Interviewer: What is the target, and where does the binder sit?

Designer: It is a TetR/AcrR family transcriptional regulator from Flavobacterium. An 80-residue minibinder lies against two of its helical stretches and an adjoining loop. All structures and outcomes here are computed predictions, with no experimental test behind them.

Interviewer: The target sequence is: MKLKIELSIFQLAIINELIADNLPIMSRGLLKSEKSAFYLMSQVADKLLKKAIDKRVSDKKFKISLQYYEAFALHQFLLTFIDYTETDNRRITRDIIGIINQKLA

The starting binder is: SLPNEIFLIIARVLFKRANVDPAYVDRLADPEAQEEELIDLLLRVLRKQFGEDDPFTREQARDLVQRFMAGRRLARAEAQ

Folding the sequences together gives this model.
């Protein structure tokens, strides 16, 4: 089941930055059970970075197509790392979490 | 401005994927050498991450690097 999440390039750029800053930290976990979540999130990260490069000059919102399990992984990642986001970006990140949450319902 | 911020973010993400601190290029004496080094680095990262199916041309990489360097110059000027 694929979900379509509508974002601006700025929202997508903020997500890409949060992933780049925190995905390496996630990989340093001590538990083997966390490795599958890391590899799934790495797959999602690659997709989102490619989309950001493709849409880097877009002045309109665009839809990002994610499998349900990809959207769920992204949602959990954002919930985990939102507290490490600067105050201004935290509000933007919270809005994105809400958008994804509605699609997962 | 917003377009410059977006390009700065994308460039930072790409340099992080390359495991390179972009600040090291500030130690190069020549701005043209800095630009070419960053372009080469970005193209190498893009080939490794995305392969041949979605190539980022050298012109696209140059555009991104030029905006990145311009944004950094502006940010430094405003901080002084």
């Amino acid at each position: 089941m694929k979900l379509k999440i509508e974002l601006s390039i700025f929202q997508l750029a903020i997500i890409n930055e949060l992933i780049a800053d925190n995905l390496p930290i996630m990989s340093r976990g001590l538990l083997k059970s966390e490795k599958s979540a890391f590899y799934l999130m790495s797959q999602v990260a690659d997709k989102l970075l490619k989309k950001a490069i493709d849409k880097r000059v877009s002045d309109k919102k665009f839809k990002i197509s994610l499998q349900y399990y990809e959207a769920f992984a992204l949602h959990q990642f954002l919930l985990t790392f939102i507290d490490y986001t600067e105050t201004d970006n935290r509000r933007i990140t919270r809005d994105i979490i809400g958008i994804i949450n509605q699609k997962l319902a | 401005s917003l377009p410059n911020e977006i390009f700065l973010i994308i460039a930072r993400v790409l340099f992080k994927r390359a495991n390179v601190d972009p600040a090291y290029v500030d130690r190069l004496a020549d701005p043209e050498a800095q630009e070419e080094e960053l372009i080469d680095l970005l193209l190498r990262v893009l080939r490794k991450q995305f392969g041949e199916d979605d190539p980022f041309t050298r012109e696209q990489a140059r555009d991104l690097v030029q905006r990145f360097m311009a944004g950094r110059r502006l940010a430094r000027a405003e901080a002084q």

What do binder substitutions L14I and D54F do?

Designer: Predicted affinity increases greatly, and both carry forward. Ile14, in helix 1, keeps target Leu49 and adds target Ile53. In a loop, Phe54 also reaches that isoleucine and removes a negative charge near target Asp54. Better packing and less repulsion may both contribute.

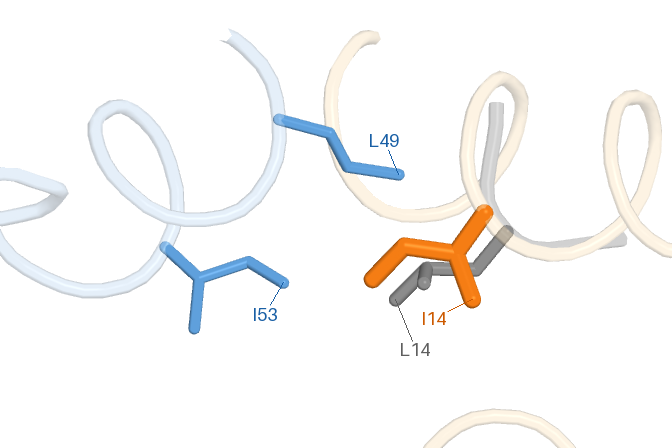
L14I beside target Leu49 and Ile53, with the old side chain gray, the new one orange and target residues blue. In every panel, a dashed line is a polar contact in that particular model; a bond that most other predictions lack is treated as absent in the text.

Interviewer: And adding F50Y and Q60M?

Designer: Computed binding drops sharply. In helix 3, Phe50 rests against target Asp46, Leu49 and Lys50, while tyrosine keeps only the lysine. Its hydroxyl may fit poorly, outweighing Met60's closer contact with target Arg56.

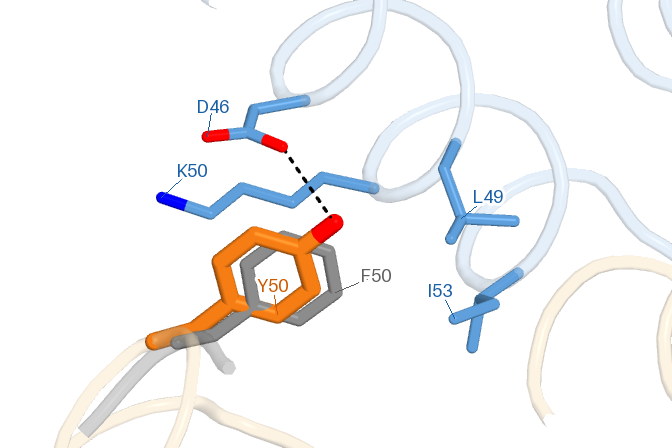
F50Y with target Asp46, Leu49 and Lys50.

Interviewer: What about F50Y with I10A?

Designer: That pair underperforms badly in silico. It has no reliable placement, so its contacts cannot be read. Ile10 normally meets target Ala52 and Arg56, which alanine may struggle to reach.

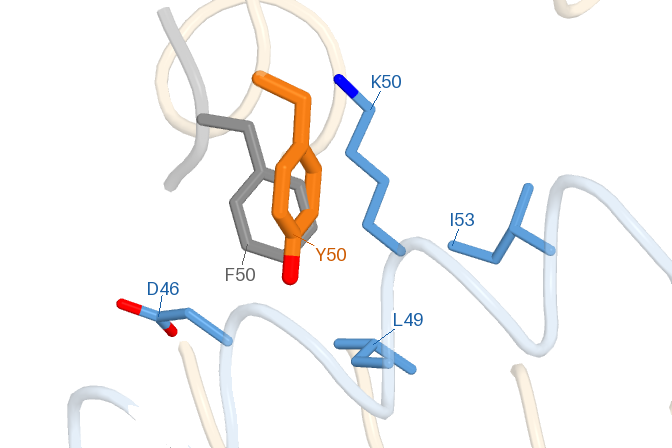
F50Y near target Leu49, Lys50 and Ile53.

Interviewer: How do Q49K and F56V fare?

Designer: The variant is predicted to bind more weakly. Lys49 turns a hydrogen bond with target Asp46 into a salt bridge. However, loop residue Phe56 covers target Ile53 and Arg56, while valine only grazes the isoleucine, a plausible cost.

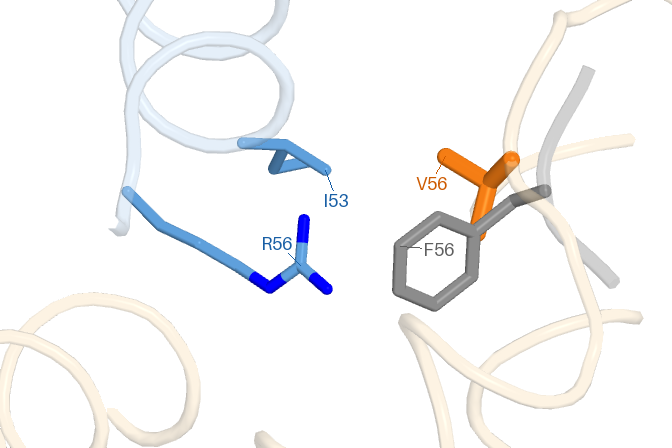
F56V beside target Ile53 and Arg56.

Interviewer: And V13F with Q49R?

Designer: Predicted affinity decreases steeply. Arg49 pairs with target Asp46, and Phe13 newly reaches target Ile19 and Ala45. Binder Arg17 loses its hydrogen bond to that alanine's backbone, so the ring may be crowding it.

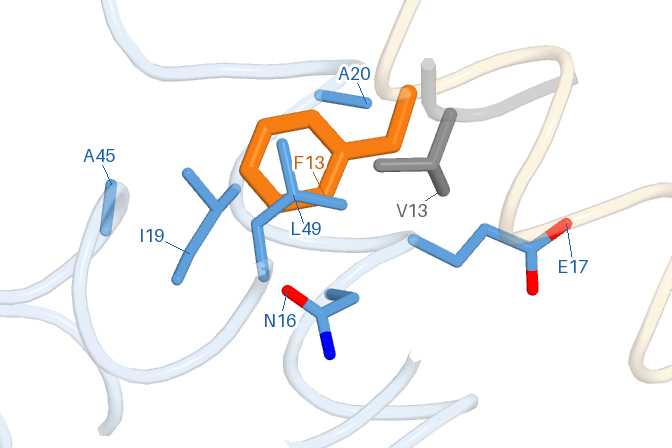
V13F among target Asn16, Ile19, Ala20 and Ala45.

Interviewer: What happens with F7Y and I14L?

Designer: Computed binding goes down. Tyr7 keeps target Arg56 but loses target Val57. Leucine retains Ile14's partners, yet binder Phe54 slips off target Ile53. Either hydrophobic loss could matter.

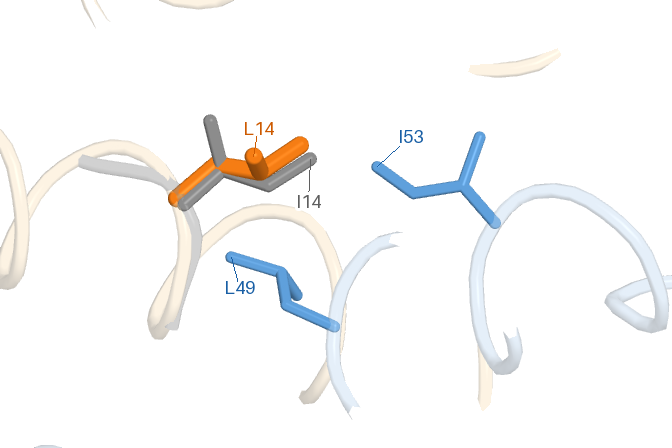
I14L against target Leu49 and Ile53.

Interviewer: What about S1N and F56Y?

Designer: This variant is predicted to bind far more weakly. Neither residue at position 1 engages the target steadily. Tyr56 keeps the ring's contacts and adds a hydrogen bond to target Arg56, while binder Phe54 loses target Lys50. That hardly explains so large a drop.

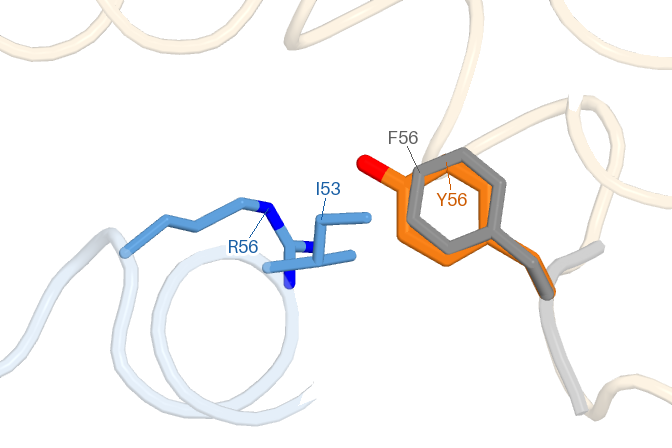
F56Y with target Ile53 and Arg56.

Interviewer: How does the round with V13A and L74E go?

Designer: It outperforms the best design so far in silico, so both join Ile14 and Phe54. Val13 touches target Asn16, Glu17, Ala20 and Leu49; alanine keeps only the asparagine. Binder Leu2 moves from target Phe10 to target Ile9, Val57 and Asp59. A smaller residue may let helix 1 settle differently, though Glu74, in helix 4, could contribute without lasting target contact.

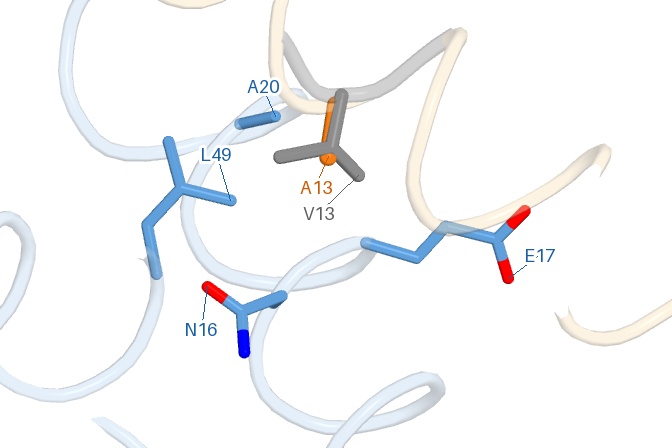
V13A among target Asn16, Glu17, Ala20 and Leu49.

Interviewer: On that background, what do I14M and L46M do?

Designer: Predicted affinity decreases greatly. Met14 still meets target Leu49 and Ile53, and position 46 still only brushes the latter. Binder Leu2 returns to target Phe10. Flexible methionines may seat the helices less well.

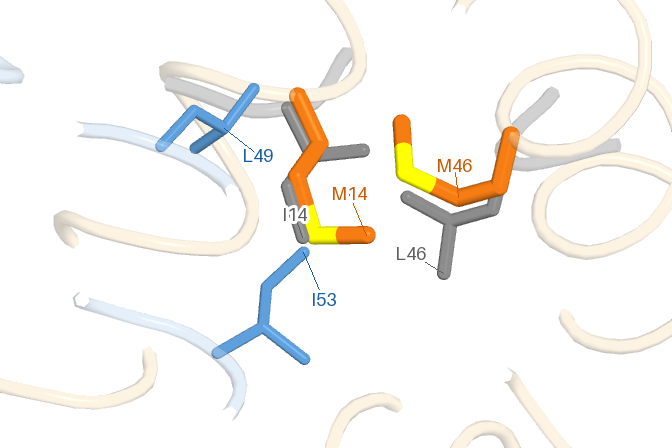
I14M and L46M near target Leu49 and Ile53.

Interviewer: And I10W with Q60E?

Designer: Computed binding goes far down, although Trp10 adds target Ala13 and Glu60 forms a salt bridge with target Arg56. Binder Phe7 loses that arginine and binder Ile6 loses target Ile9, suggesting that tryptophan's bulk displaces its neighbors.

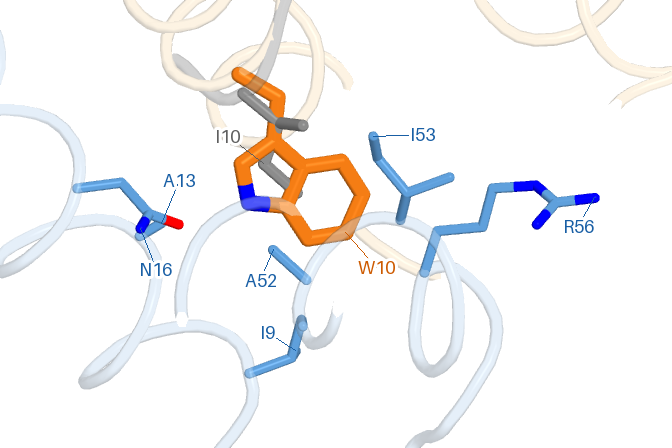
I10W among target Ile9, Ala13, Ala52 and Arg56.

Interviewer: What about I9P and A13S?

Designer: They underperform severely in silico. Pro9 still touches target Ala13 and Glu17, and Ser13 adds hydrogen bonds to the target backbone, but binder Ile10 loses target Ala52. Proline, lacking a backbone amide hydrogen, may distort helix 1.

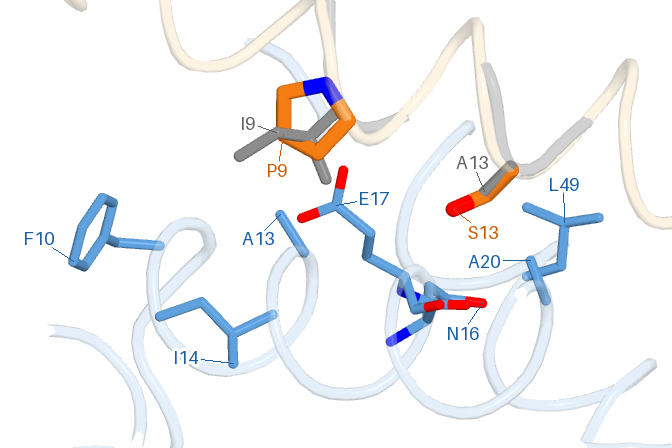
A13S and I9P with target Ala13, Asn16 and Glu17.

Interviewer: How about I10L and Q60M?

Designer: Predicted affinity is about unchanged, and neither is kept. Leu10 holds target Ala52 but gives up target Ile9 and Arg56. Met60 leans on that arginine, and binder Ile9 gains target Phe10 and Ile14, perhaps balancing the losses.

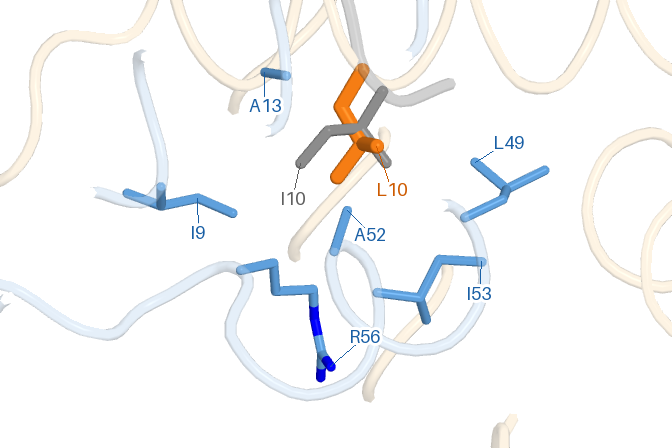
I10L near target Ile9, Ala52 and Arg56.

Interviewer: What follows from K16N and R17V?

Designer: The design is predicted to bind much more weakly, and its position is uncertain. The substitutions remove two salt bridges from helix 1: Lys16 to target Asp21, and Arg17 to target Asp46. Those charge pairs probably help anchor it.

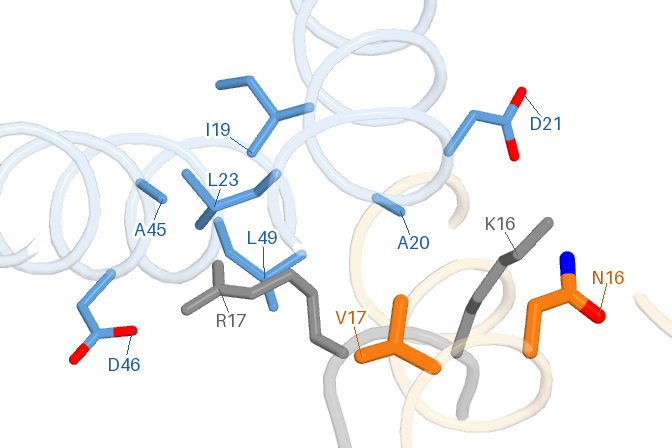
R17V and K16N, overlaid on the earlier design's pose, near target Asp21 and Asp46.

Interviewer: And F7D with F56Y?

Designer: Computed binding stays roughly level, so neither carries forward. Asp7 trades packing against target Arg56 and Val57 for a salt bridge to the arginine, which binder Asp63 and Leu64 also engage. Tyr56 touches only target Ile53. Tyrosine's effect here may depend on its neighbors.

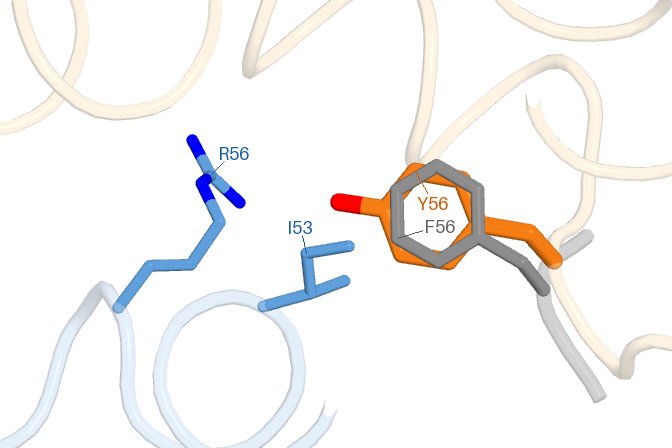
F56Y alongside target Ile53 and Arg56.

Interviewer: What do I9N and A13W give?

Designer: Predicted affinity decreases. Both new residues hydrogen-bond to target Glu17, and Trp13 reaches target Ala13 and Leu49. But binder Ile9's packing disappears, as do binder Leu2's contacts, and the additions apparently cannot compensate.

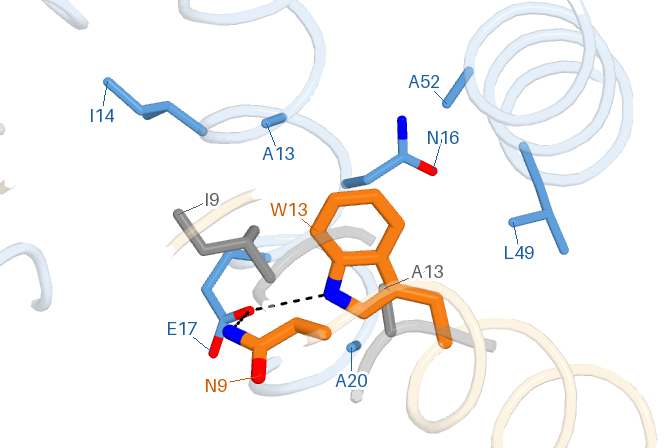
A13W and I9N with target Ala13, Glu17 and Leu49.

Interviewer: And I6W with F50Q?

Designer: In silico, they underperform by a wide margin. Trp6 keeps target Ile9 and Phe10, but Gln50 only skims the surface phenylalanine covers, and binder Gln49 loses its hydrogen bond to target Asp46. Losing the ring may loosen helix 3.

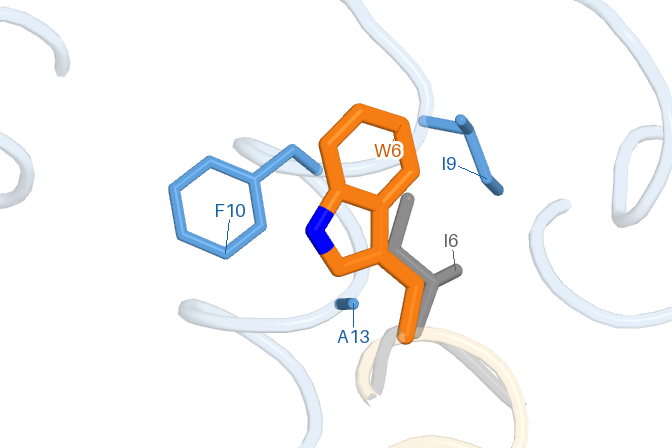
I6W against target Ile9, Phe10 and Ala13.

Interviewer: What about A13D and Q49Y?

Designer: Computed binding falls steeply. Tyr49 preserves the hydrogen bond to target Asp46. Asp13 bonds to target Glu17's backbone but brings negative charge to an acidic stretch, possibly a penalty. Binder Leu2, Ile10 and Phe54 also lose some packing.

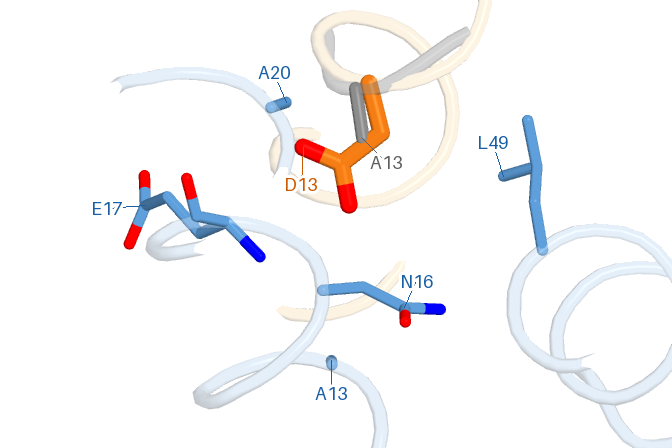
A13D near target Asn16, Glu17 and Ala20.

Interviewer: How do I6L and F56Q fare?

Designer: The variant is predicted to bind more weakly. Leu6 keeps target Ile9 but loses target Phe10, and Gln56 scarcely reaches target Ile53 and Arg56. Thinner packing at either spot could be responsible.

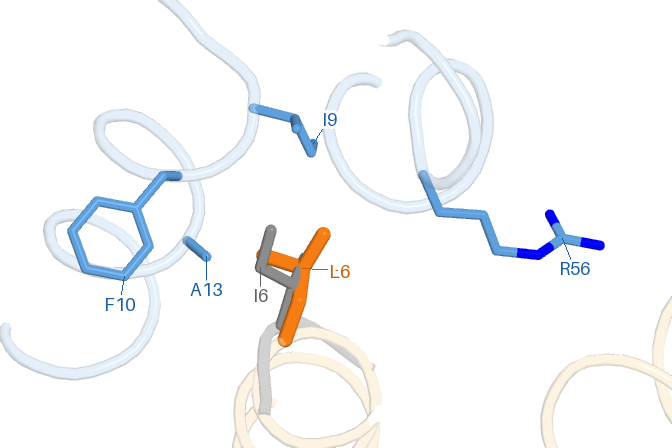
I6L beside target Ile9 and Phe10.

Interviewer: Which design ranks highest overall?

Designer: The one carrying V13A, L14I, D54F and L74E. It is predicted to bind far more tightly than the start, with a confidently modelled interface.

Its sequence is: SLPNEIFLIIARAIFKRANVDPAYVDRLADPEAQEEELIDLLLRVLRKQFGEDFPFTREQARDLVQRFMAGRREARAEAQ

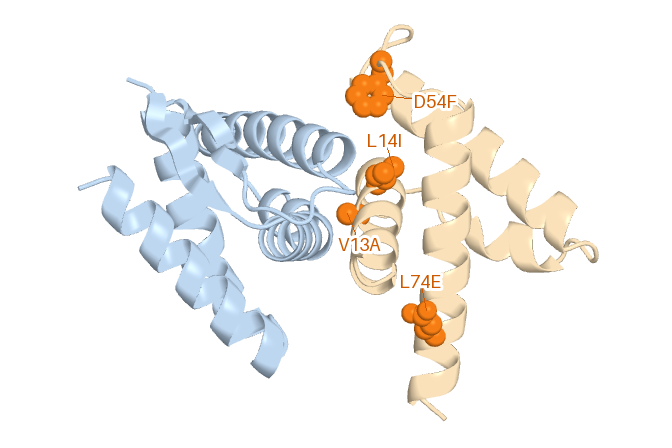
The final complex, with the target pale blue, the binder pale orange and side chains that differ from the start as orange spheres.

Interviewer: So what does this target want from a binder?

Designer: The predictions favor hydrophobic cover over target Leu49, Lys50 and Ile53, supplied by binder Ile14 and phenylalanines at 50, 54 and 56. They favor medium aliphatic side chains at binder positions 2, 6, 9 and 10, and alanine at 13. Positive residues at binder 16 and 17 suit target Asp21 and Asp46, with binder Gln49 adding a hydrogen bond. Binder position 7 can meet target Arg56 through a ring or, in one pairing, a negative charge.

Because substitutions come in pairs, individual blame is uncertain. Still, the predictions argue against bulky or polar residues at binder position 13, proline at 9, tryptophan at 10, polar groups at 50, and removing the ring at 56 or the charges at 16 and 17. An added hydrogen bond or salt bridge seldom appears to repay lost packing.